Designing a helical minibinder against bacterial guanylate kinase

The surface covered by the binder was a long stretch of bacterial guanylate kinase, built from several helices and a short run of strand, where exposed hydrophobic side chains lay among many charged ones. The binder, 92 residues long, laid two helices along it and ended in a lysine-rich tail.

Target sequence: MPDRPDKGTGPERRVTSSGPLGMVVVISGPSGVGKSTICRRLLGRIPDAFLSVSCTTRTPGPGEVDGKDYWFIDRQQFEDGIRSGRFLEYAEVFGNLYGTPREPIQKAIQQGKVVVLEIDVQGGSQVKKVFPEAVLIFIMPPKEQALEDRLFGRAREDKATMERRLQQARKEIDAARRLYDHFVVNDELDKAVDEIVTIIEDRRRAVRSGLVEKSDDRGTQE

Starting binder sequence: QSLEEQIEERWELYLEKLEKFYEILFKYYEVLDELENGGGDDELEELAKELFEELIEIFDEMYDIFMEIRRLKKKKRKKKKKKKKKKKKKKQ

Predicted structure:
């Protein structure tokens, strides 16, 4: 959990005297696709990777460790964090709040690290607004698993519930198609991780050589 | 037709297929419920099989569209990279 909240503190940009800034990578994808495993494998493959630990108001599940899987906090603490600007992004999912602490990420970026965020598409949208250079990667299951998940992983539901799931899927696809730079299929874990490492390393090389720049429409506001 | 337009058209087609997939899935579940509640009926079992096969066909189409989108996005990024390299060379 980041330090105690500051009142009225917005995101203030720290001026560093030297060193290249880090980069932000967002990993999104459906439940069960292996996002957490991929992110942990990235930590082993990229020496300067930093995996962000989200805050949640959900109670810990079996085997989950506070400070490692999530920072488990109560709703009052979370809402105080919202008011004090302590979250880079946050969302409510099935009655629980999830959010990304801002300060550890800003520190990691200033240290030149590859910051990995495991968050949903809505969170990715919020991150992209703050870090337009963020690399957004969506993980998909292989064909056979994706079909099985749609056919067998869902309880038979009434029409109204299925319509809500369709509308939710449409919203997620609309957001992903507008914001996500890369789509990676997790068919074989090692190959998926290799592909993501390649995406990250290619981006770092492009930034260092001046091939990736900010928008040329100077004077245009966000 | 630009790569961006091709990608957007394929996303729209994907969404149309997704809607059809859920439509057939609901029909499939209705048939399964009838089989469980009304007992076995050979015609109803055959309908369930036909709906399941249709679900597989639609899903295969969706997956192919998705893979094409992935290929087109990669092509778009490569094209953008080459354009920036040319721009950088001219500045030097």
């Amino acid at each position: 959990m980041p330090d105690r909240p500051d009142k009225g503190t917005g995101p203030e940009r720290r001026v560093t005297s030297s060193g290249p800034l880090g980069m932000v990578v967002v990993i999104s994808g459906p439940s069960g696709v292996g996002k957490s495993t991929i992110c942990r494998r990235l930590l082993g493959r990229i020496p300067d990777a930093f995996l962000s630990v989200s805050c949640t108001t959900r109670t810990p599940g079996p085997g989950e460790v506070d400070g490692k899987d999530y920072w488990f906090i109560d709703r009052q603490q979370f809402e105080d964090g919202i008011r004090s600007g302590r979250f880079l992004e946050y969302a409510e999912v099935f009655g629980n709040l999830y959010g990304t602490p801002r300060e550890p990420i800003q520190k990691a970026i200033q240290q030149g690290k590859v910051v990995v965020l495991e968050i949903d598409v809505q969170g990715g949208s919020q991150v992209k607004k703050v870090f337009p250079e963020a690399v957004l990667i969506f993980i998909m299951p292989p064909k056979e698993q994706a079909l099985e998940d749609r056919l067998f992983g869902r309880a038979r539901e009434d029409k109204a519930t299925m319509e809500r799931r369709l509308q939710q899927a449409r919203k997620e696809i609309d957001a992903a198609r507008r914001l996500y730079d890369h789509f990676v299929v997790n068919d074989e874990l090692d190959k998926a991780v290799d592909e993501i490492v390649t995406i990250i390393e290619d981006r770092r090389r492009a930034v260092r050589s001046g091939l990736v720049e900010k928008s040329d429409d100077r004077g245009t506001q966000e | 037709q630009s790569l961006e337009e091709q990608i957007e058209e394929r996303w729209e087609l994907y969404l149309e297929k997704l809607e059809k997939f859920y439509e057939i899935l609901f029909k499939y579940y209705e048939v399964l419920d009838e089989l469980e509640n009304g007992g076995g009926d050979d015609e109803l079992e055959e309908l369930a099989k036909e709906l399941f096969e249709e679900l597989i066909e639609i899903f295969d189409e969706m997956y192919d569209i998705f893979m094409e989108i992935r290929r087109l996005k990669k092509k778009k990024r490569k094209k953008k990279k080459k354009k920036k390299k040319k721009k950088k060379k001219k500045k030097q």

Every structure and outcome here was computed, with binding judged by a model's scoring of the interface and never measured. Each round applied a set of replacements to the best design so far. Residues numbered up to 92 below belong to the binder, and those from 140 upward to the target.

Round 1 made the replacements M62L, R70K, R77L and K84Y, and computed binding went down. On the binder's second helix, K70 kept the salt bridge to target E195 but lost the arginine's hydrogen bond to the F183 backbone. L77 gave up hydrogen bonds to D181 and H182, while L62 and Y84 found no lasting partner. Weaker attachment along the target's strand may explain the drop, and the starting design stayed.

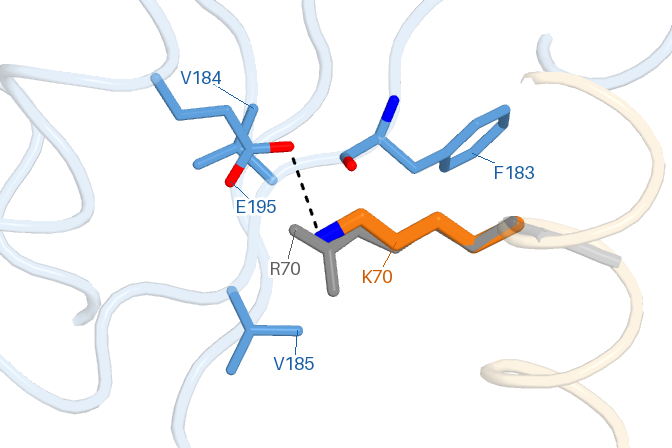
R70K beside target F183, V184, V185 and E195, with the old side chain gray, the new one orange and target residues blue. Only one of the repeated predictions is pictured each time, with dashes for its possible hydrogen bonds; the text goes by what most predictions agree on, which may be fewer bonds.

Round 2 tried L18G, Y63D, M67V and K87N, which proved far inferior by the score and were discarded. Glycine removed the first helix's contact between L18 and target L166, and it also tends to destabilize helices. D63 still met K143, but without an aromatic ring, and V67 lost a faint contact with V185. Stripping hydrophobic bulk from both helices was the likely cost.

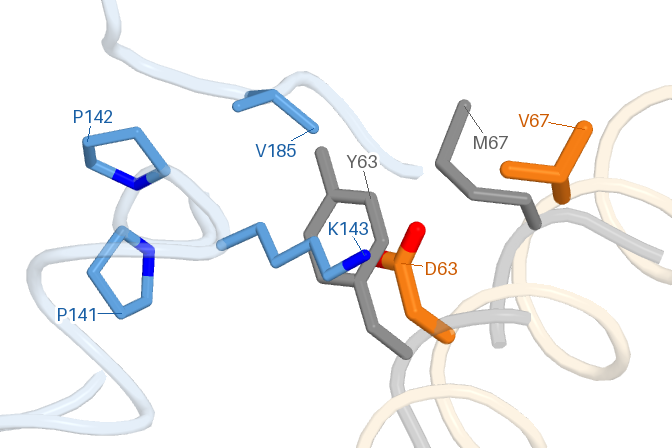
Y63D and M67V near target P141, P142, K143 and V185.

In round 3, F21V, L25F, Y63S and K73E sent computed binding sharply down, and none was kept. The model could not place this binder reliably, so its new contacts were unknown. The set had removed the rings lying against target R150, L151 and K143 and put an acid where K73 had met D181, any of which could have contributed.

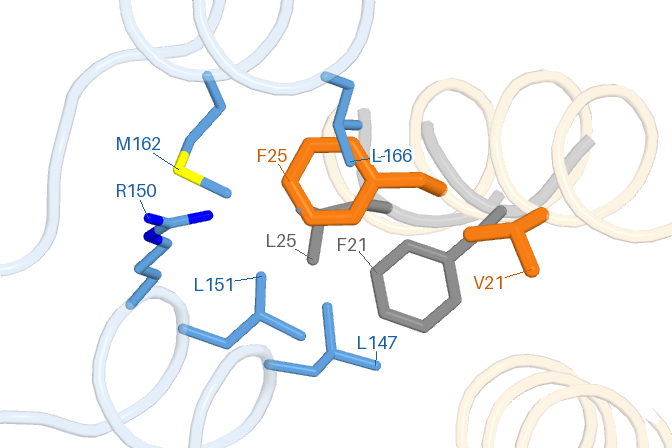
L25F and F21V with target L147, R150, L151, M162 and L166.

Round 4 combined L25F, F26L, K73Y and R77I into what was expected to be a weaker binder. F25 reached beyond target M162 to R150 and L151, but L26 lost D158. Y73 and I77 stayed against the target without their predecessors' hydrogen bonds to Y180, D181 and H182. With gains and losses mixed, no single cause stood out, and the set was dropped.

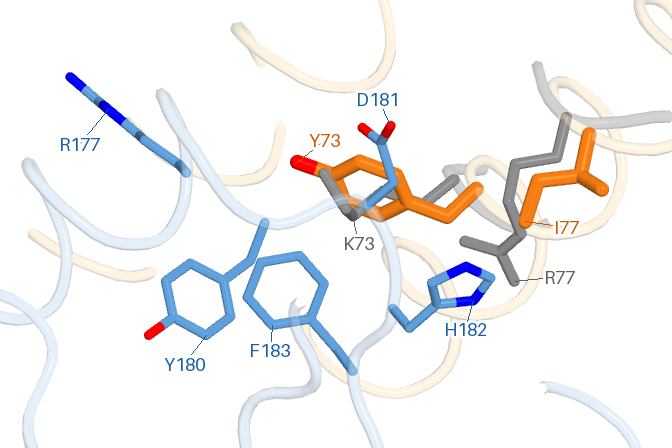
K73Y and R77I near target R177, Y180, D181, H182 and F183.

Y29F and K85R, in round 5, left computed binding about level and were not adopted. Removing the tyrosine hydroxyl ended a hydrogen bond to the backbone of target L151, while the ring still rested on R156 and M162. In the tail, R85 picked up L211. The hydrogen bond seemed dispensable, unless the added contact offset its loss.

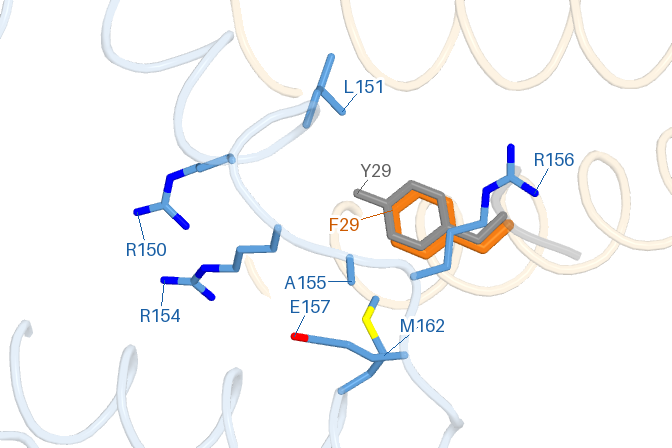
Y29F among target R150, L151, R156, M162 and nearby residues.

Round 6 paired K73D with K85R, and the result was inferior by the score. K73 had bonded to the backbone of target Y180 and lain along D181 and F183, whereas the short aspartate only grazed D181. R85 had no regular contact and had been part of the neutral round 5, so suspicion fell on placing one acid beside another. The starting design remained the best so far.

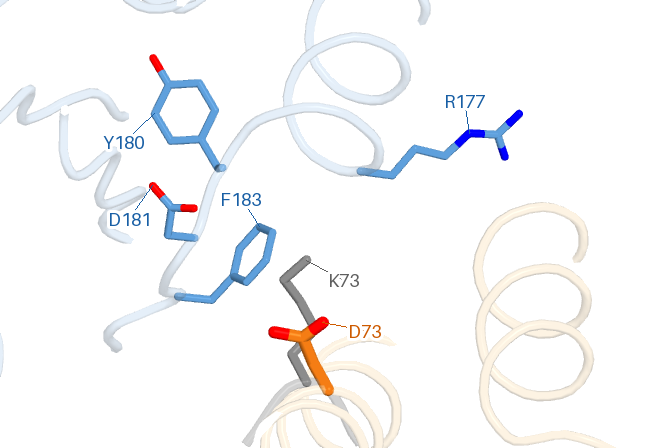
K73D beside target R177, Y180, D181 and F183.

Round 7 introduced L25F, R77I, K81Y and K90P, and computed binding went up. F25 again spanned target R150, L151 and M162, and I77 lay against D181 and H182. Where K81 had held nothing, Y81 settled among D202, R203, A206 and V212 and hydrogen-bonded to R203. P90 stayed clear of the target. Since L25F and R77I had also appeared in the unsuccessful round 4, the tyrosine's new patch was a plausible source of the gain, though it was not tested alone. All four replacements were carried forward.

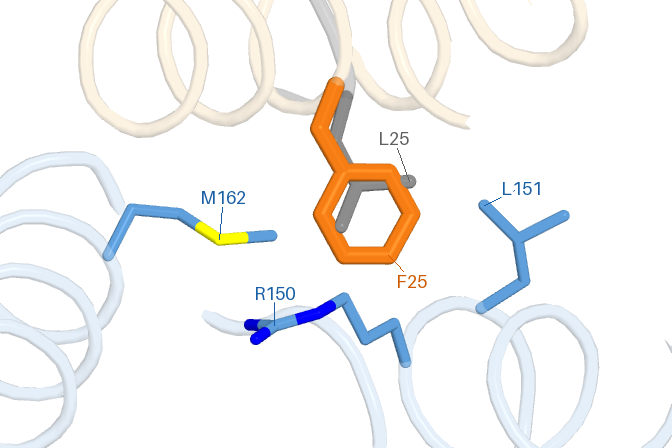
L25F with target R150, L151 and M162.

With L15V, E19N, F59N and M62H, round 8 gave a design predicted to bind more weakly, and it was set aside. F59 had covered target K143, A146, L147 and R150, of which asparagine kept only L147 and a hydrogen bond to R150. V15 scarcely reached I173. H62 and N19 bonded to R150 and R170 respectively, but these polar links apparently could not replace the lost hydrophobic surface.

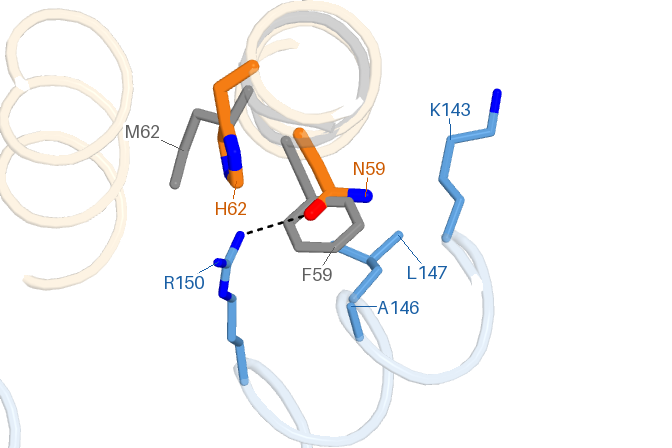
F59N and M62H near target K143, A146, L147 and R150.

Round 9 tested L15I, E19I, D60N and K82A, with no real change in computed binding. The isoleucines took over the existing contacts with target I173 and L166. N60 lost the salt bridge to K143, but binder D64 formed one instead, which may have compensated. Position 82 was uninvolved either way. The round 7 design stayed.

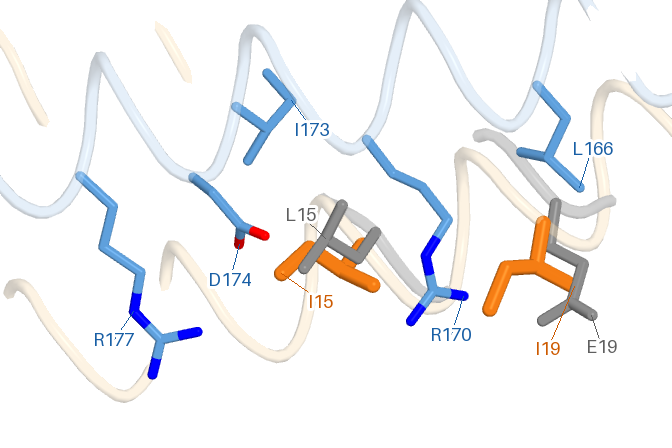
L15I and I19's replacement site, E19I, near target L166, R170, I173, D174 and R177.

Computed binding fell in round 10, which brought E8R, F26P, Y29F and K73R. R8 put a positive charge by target R177, and the salt bridges from both E8 and E12 disappeared. P26 kept only M162 and probably strained the first helix. F29 lost its bond to L151, and R73 shifted its backbone hydrogen bond from Y180 to R177. The charge reversal and the proline were the likeliest liabilities, and nothing was retained.

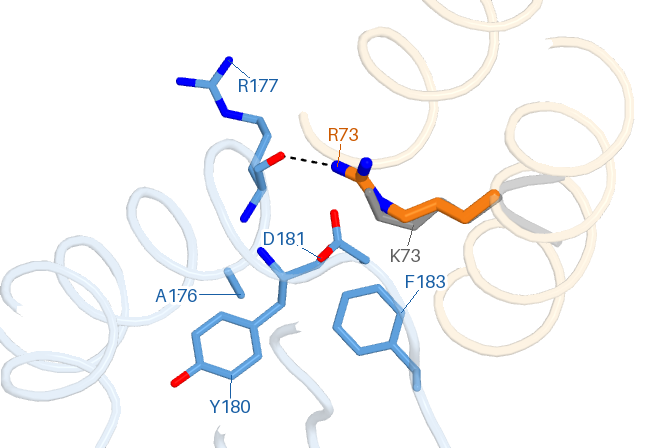
K73R beside target A176, R177, Y180, D181 and F183.

Round 11, with F26W and K82L, came out about even by the score and was not carried on. The larger ring still lay on target D158 and K159, while binder Y22 took up the contact with M162. L82 found no partner. Extra bulk at position 26 appeared to offer little.

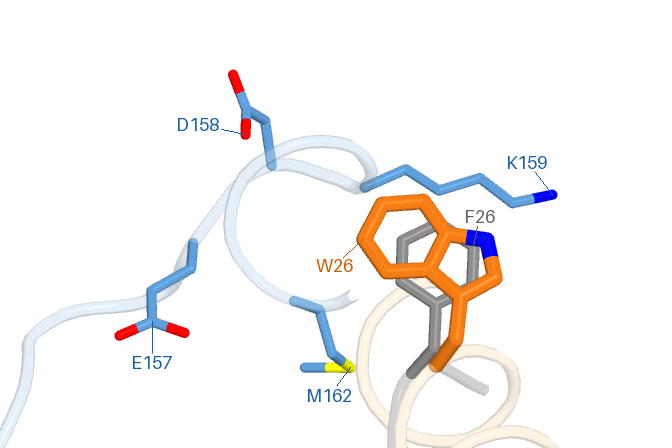
F26W with target E157, D158, K159 and M162.

Round 12 made L15M, L18Y, F26L and Y63W, yielding what was expected to be a stronger binder. Leucine 15 had touched only target I173, whereas the longer methionine also reached R170, D174 and R177. Y18 lay against R150 and R170 and bonded to the L166 backbone. W63 kept P142 and K143 and added V185, though it lost a backbone hydrogen bond, and L26 moved to E163. Broader coverage by large side chains probably helped, but the credit could not be divided. This became the best design so far.

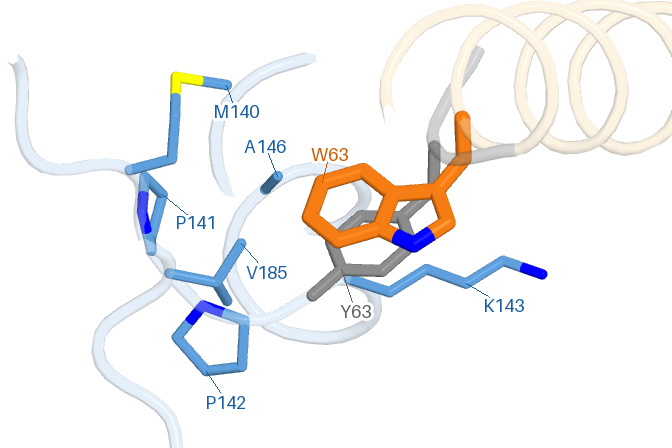
Y63W among target M140, P141, P142, K143, A146 and V185.

M15Q and I77T followed in round 13 and lowered computed binding, so neither was kept. Glutamine, similar in length to methionine but polar, only brushed target R170 and R177 and left I173 and D174. T77 still met H182. The clearer loss was at position 15, suggesting that it needed a hydrophobic side chain to lie along the target's helix.

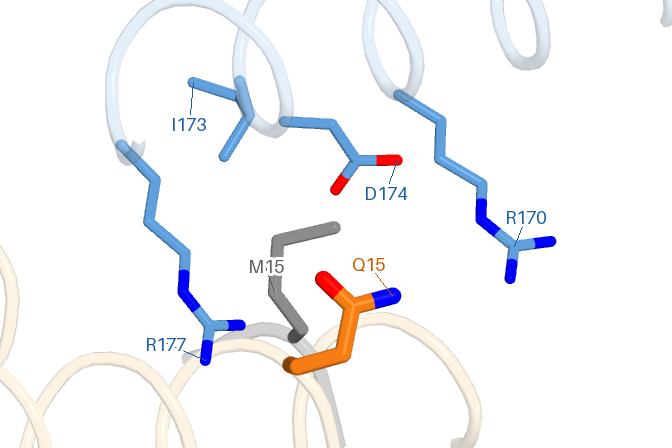
M15Q near target R170, I173, D174 and R177.

Round 14 applied E8R, E19L, Y22M and F59N, and this design too was inferior by the score. It sat differently on the target, with R8 bonding to the backbones of R177 and Y180, and N59 moving to K143 and E144. The salt bridges from positions 8 and 19 were gone, as were Y22's hydrogen bonds to E163 and Q167. Losing several anchors at once may have let the binder move. The round 12 design stood.

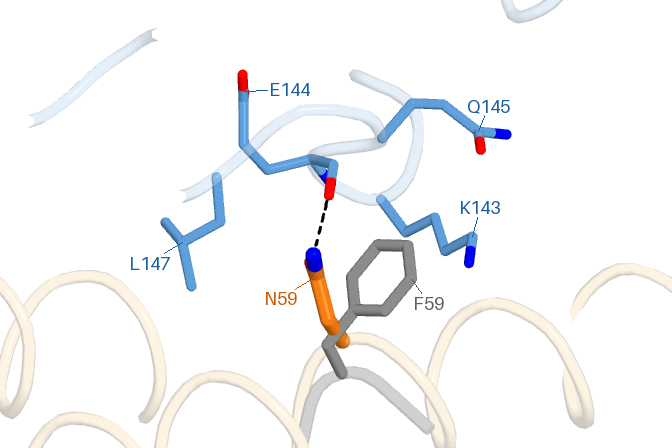
F59N with target K143, E144, Q145 and L147, the old binder overlaid on the new pose.

In round 15, E19D and K73Q raised computed binding. The shorter D19 kept the salt bridge to target R170 while making less side-chain contact. Q73 stayed against F183 but gave up D181 and the hydrogen bond to Y180, showing that this bond was not essential. The contacts did not explain the improvement. Both replacements joined the best design so far.

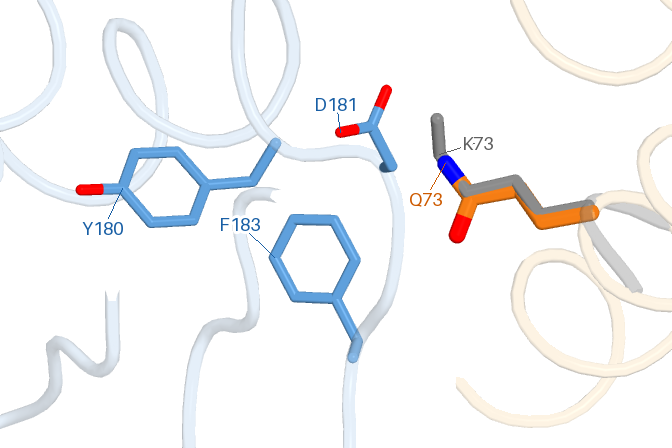
K73Q beside target Y180, D181 and F183.

Round 16 tried Y18D, Y22A, F59R and K74R, for a predicted weakening of binding. D18 and A22 made only glancing contact where the tyrosines had gripped target L166, Q167 and R170. R59 brought a positive charge up to K143, while R74 preserved the salt bridge to E195. The binder shifted, probably for want of its aromatic anchors, and the set was rejected.

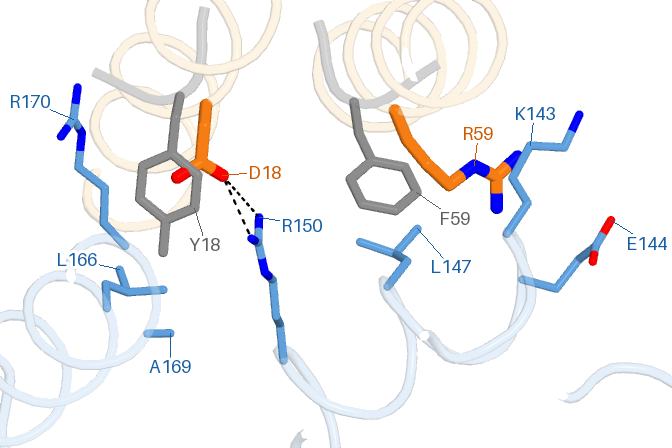
F59R and Y18D with target K143, E144, L147, R150, L166, A169 and R170.

D19Y and F21E, the replacements of round 17, took computed binding down and were left behind. Y19 exchanged the salt bridge to target R170 for a hydrogen bond. E21 gained a salt bridge to R150 but lost the ring's contact with L151. The new charge pair may have been worth less than covering that leucine, though the change at 19 could share the blame.

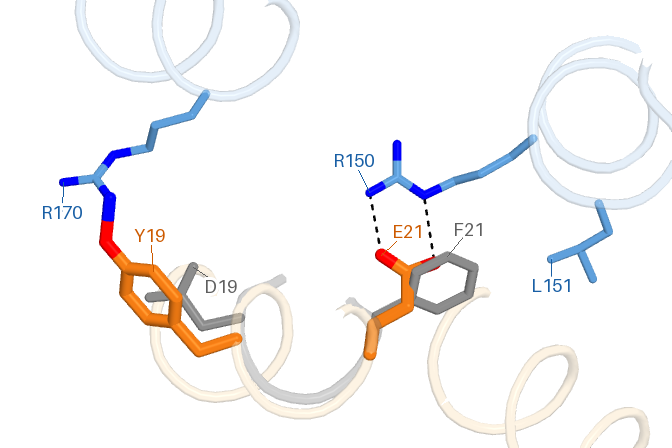
F21E and D19Y near target R150, L151 and R170.

Round 18 made E8D, M15L, Y29H and F52L, and computed binding held roughly steady. L15 matched methionine's contacts with target R170, D174 and R177, so methionine was apparently not required. H29 and L52 still met K159 and L151 respectively, while D8 fell short of a salt bridge to R177 at no evident cost. These replacements were not adopted.

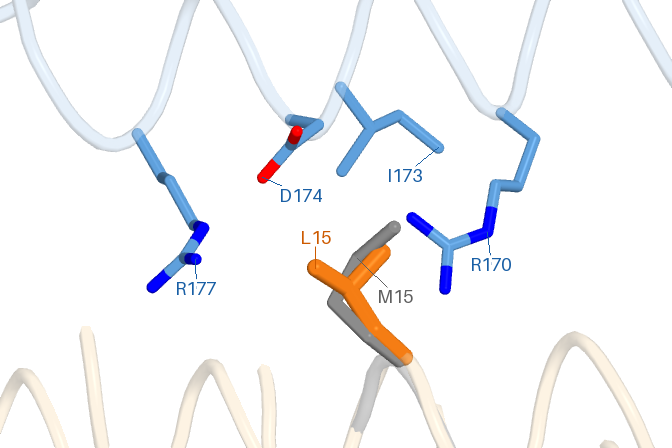
M15L beside target R170, I173, D174 and R177.

The best design overall was the one from round 15, predicted to bind far more strongly than the start and modelled with a confident interface. It carried L15M, L18Y, E19D, L25F, F26L, Y63W, K73Q, R77I, K81Y and K90P.

Final binder sequence: QSLEEQIEERWELYMEKYDKFYEIFLKYYEVLDELENGGGDDELEELAKELFEELIEIFDEMWDIFMEIRRLQKKKIKKKYKKKKKKKKPKQ

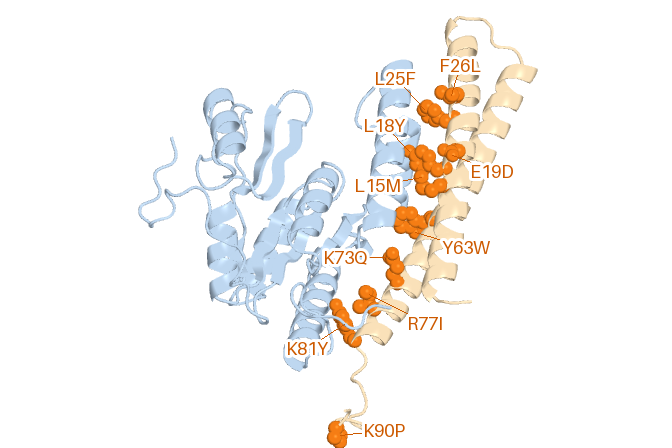
The whole final complex, with the target pale blue, the binder pale orange and side chains that differ from the start as orange spheres.

On the binder's first helix, the predictions favored large hydrophobic side chains: W11 against target I173 and F183, methionine or leucine at 15, tyrosines at 18 and 22 along L166 to R170, F21 over R150 and L151, and F25 on M162. Acids at 8, 12 and 19 complemented R177 and R170, although individual salt bridges could be spared. Positions 26, 29 and 52 allowed some variation.

On the second helix, they favored F59 across target K143 to R150, a large aromatic at 63, F66 against M140 and F183, and R70 and K74 facing E195. The best design also had neutral glutamine at 73, isoleucine at 77 and a tyrosine at 81 that extended the interface to the patch around R203. Most of these preferences were inferred from replacements made in groups. The predictions argued against small or polar side chains at 15, 18, 21, 22, 59 and 63, glycine or proline within the first helix, a positive charge at 8 or 59, and an acid at 73 beside the target's D181.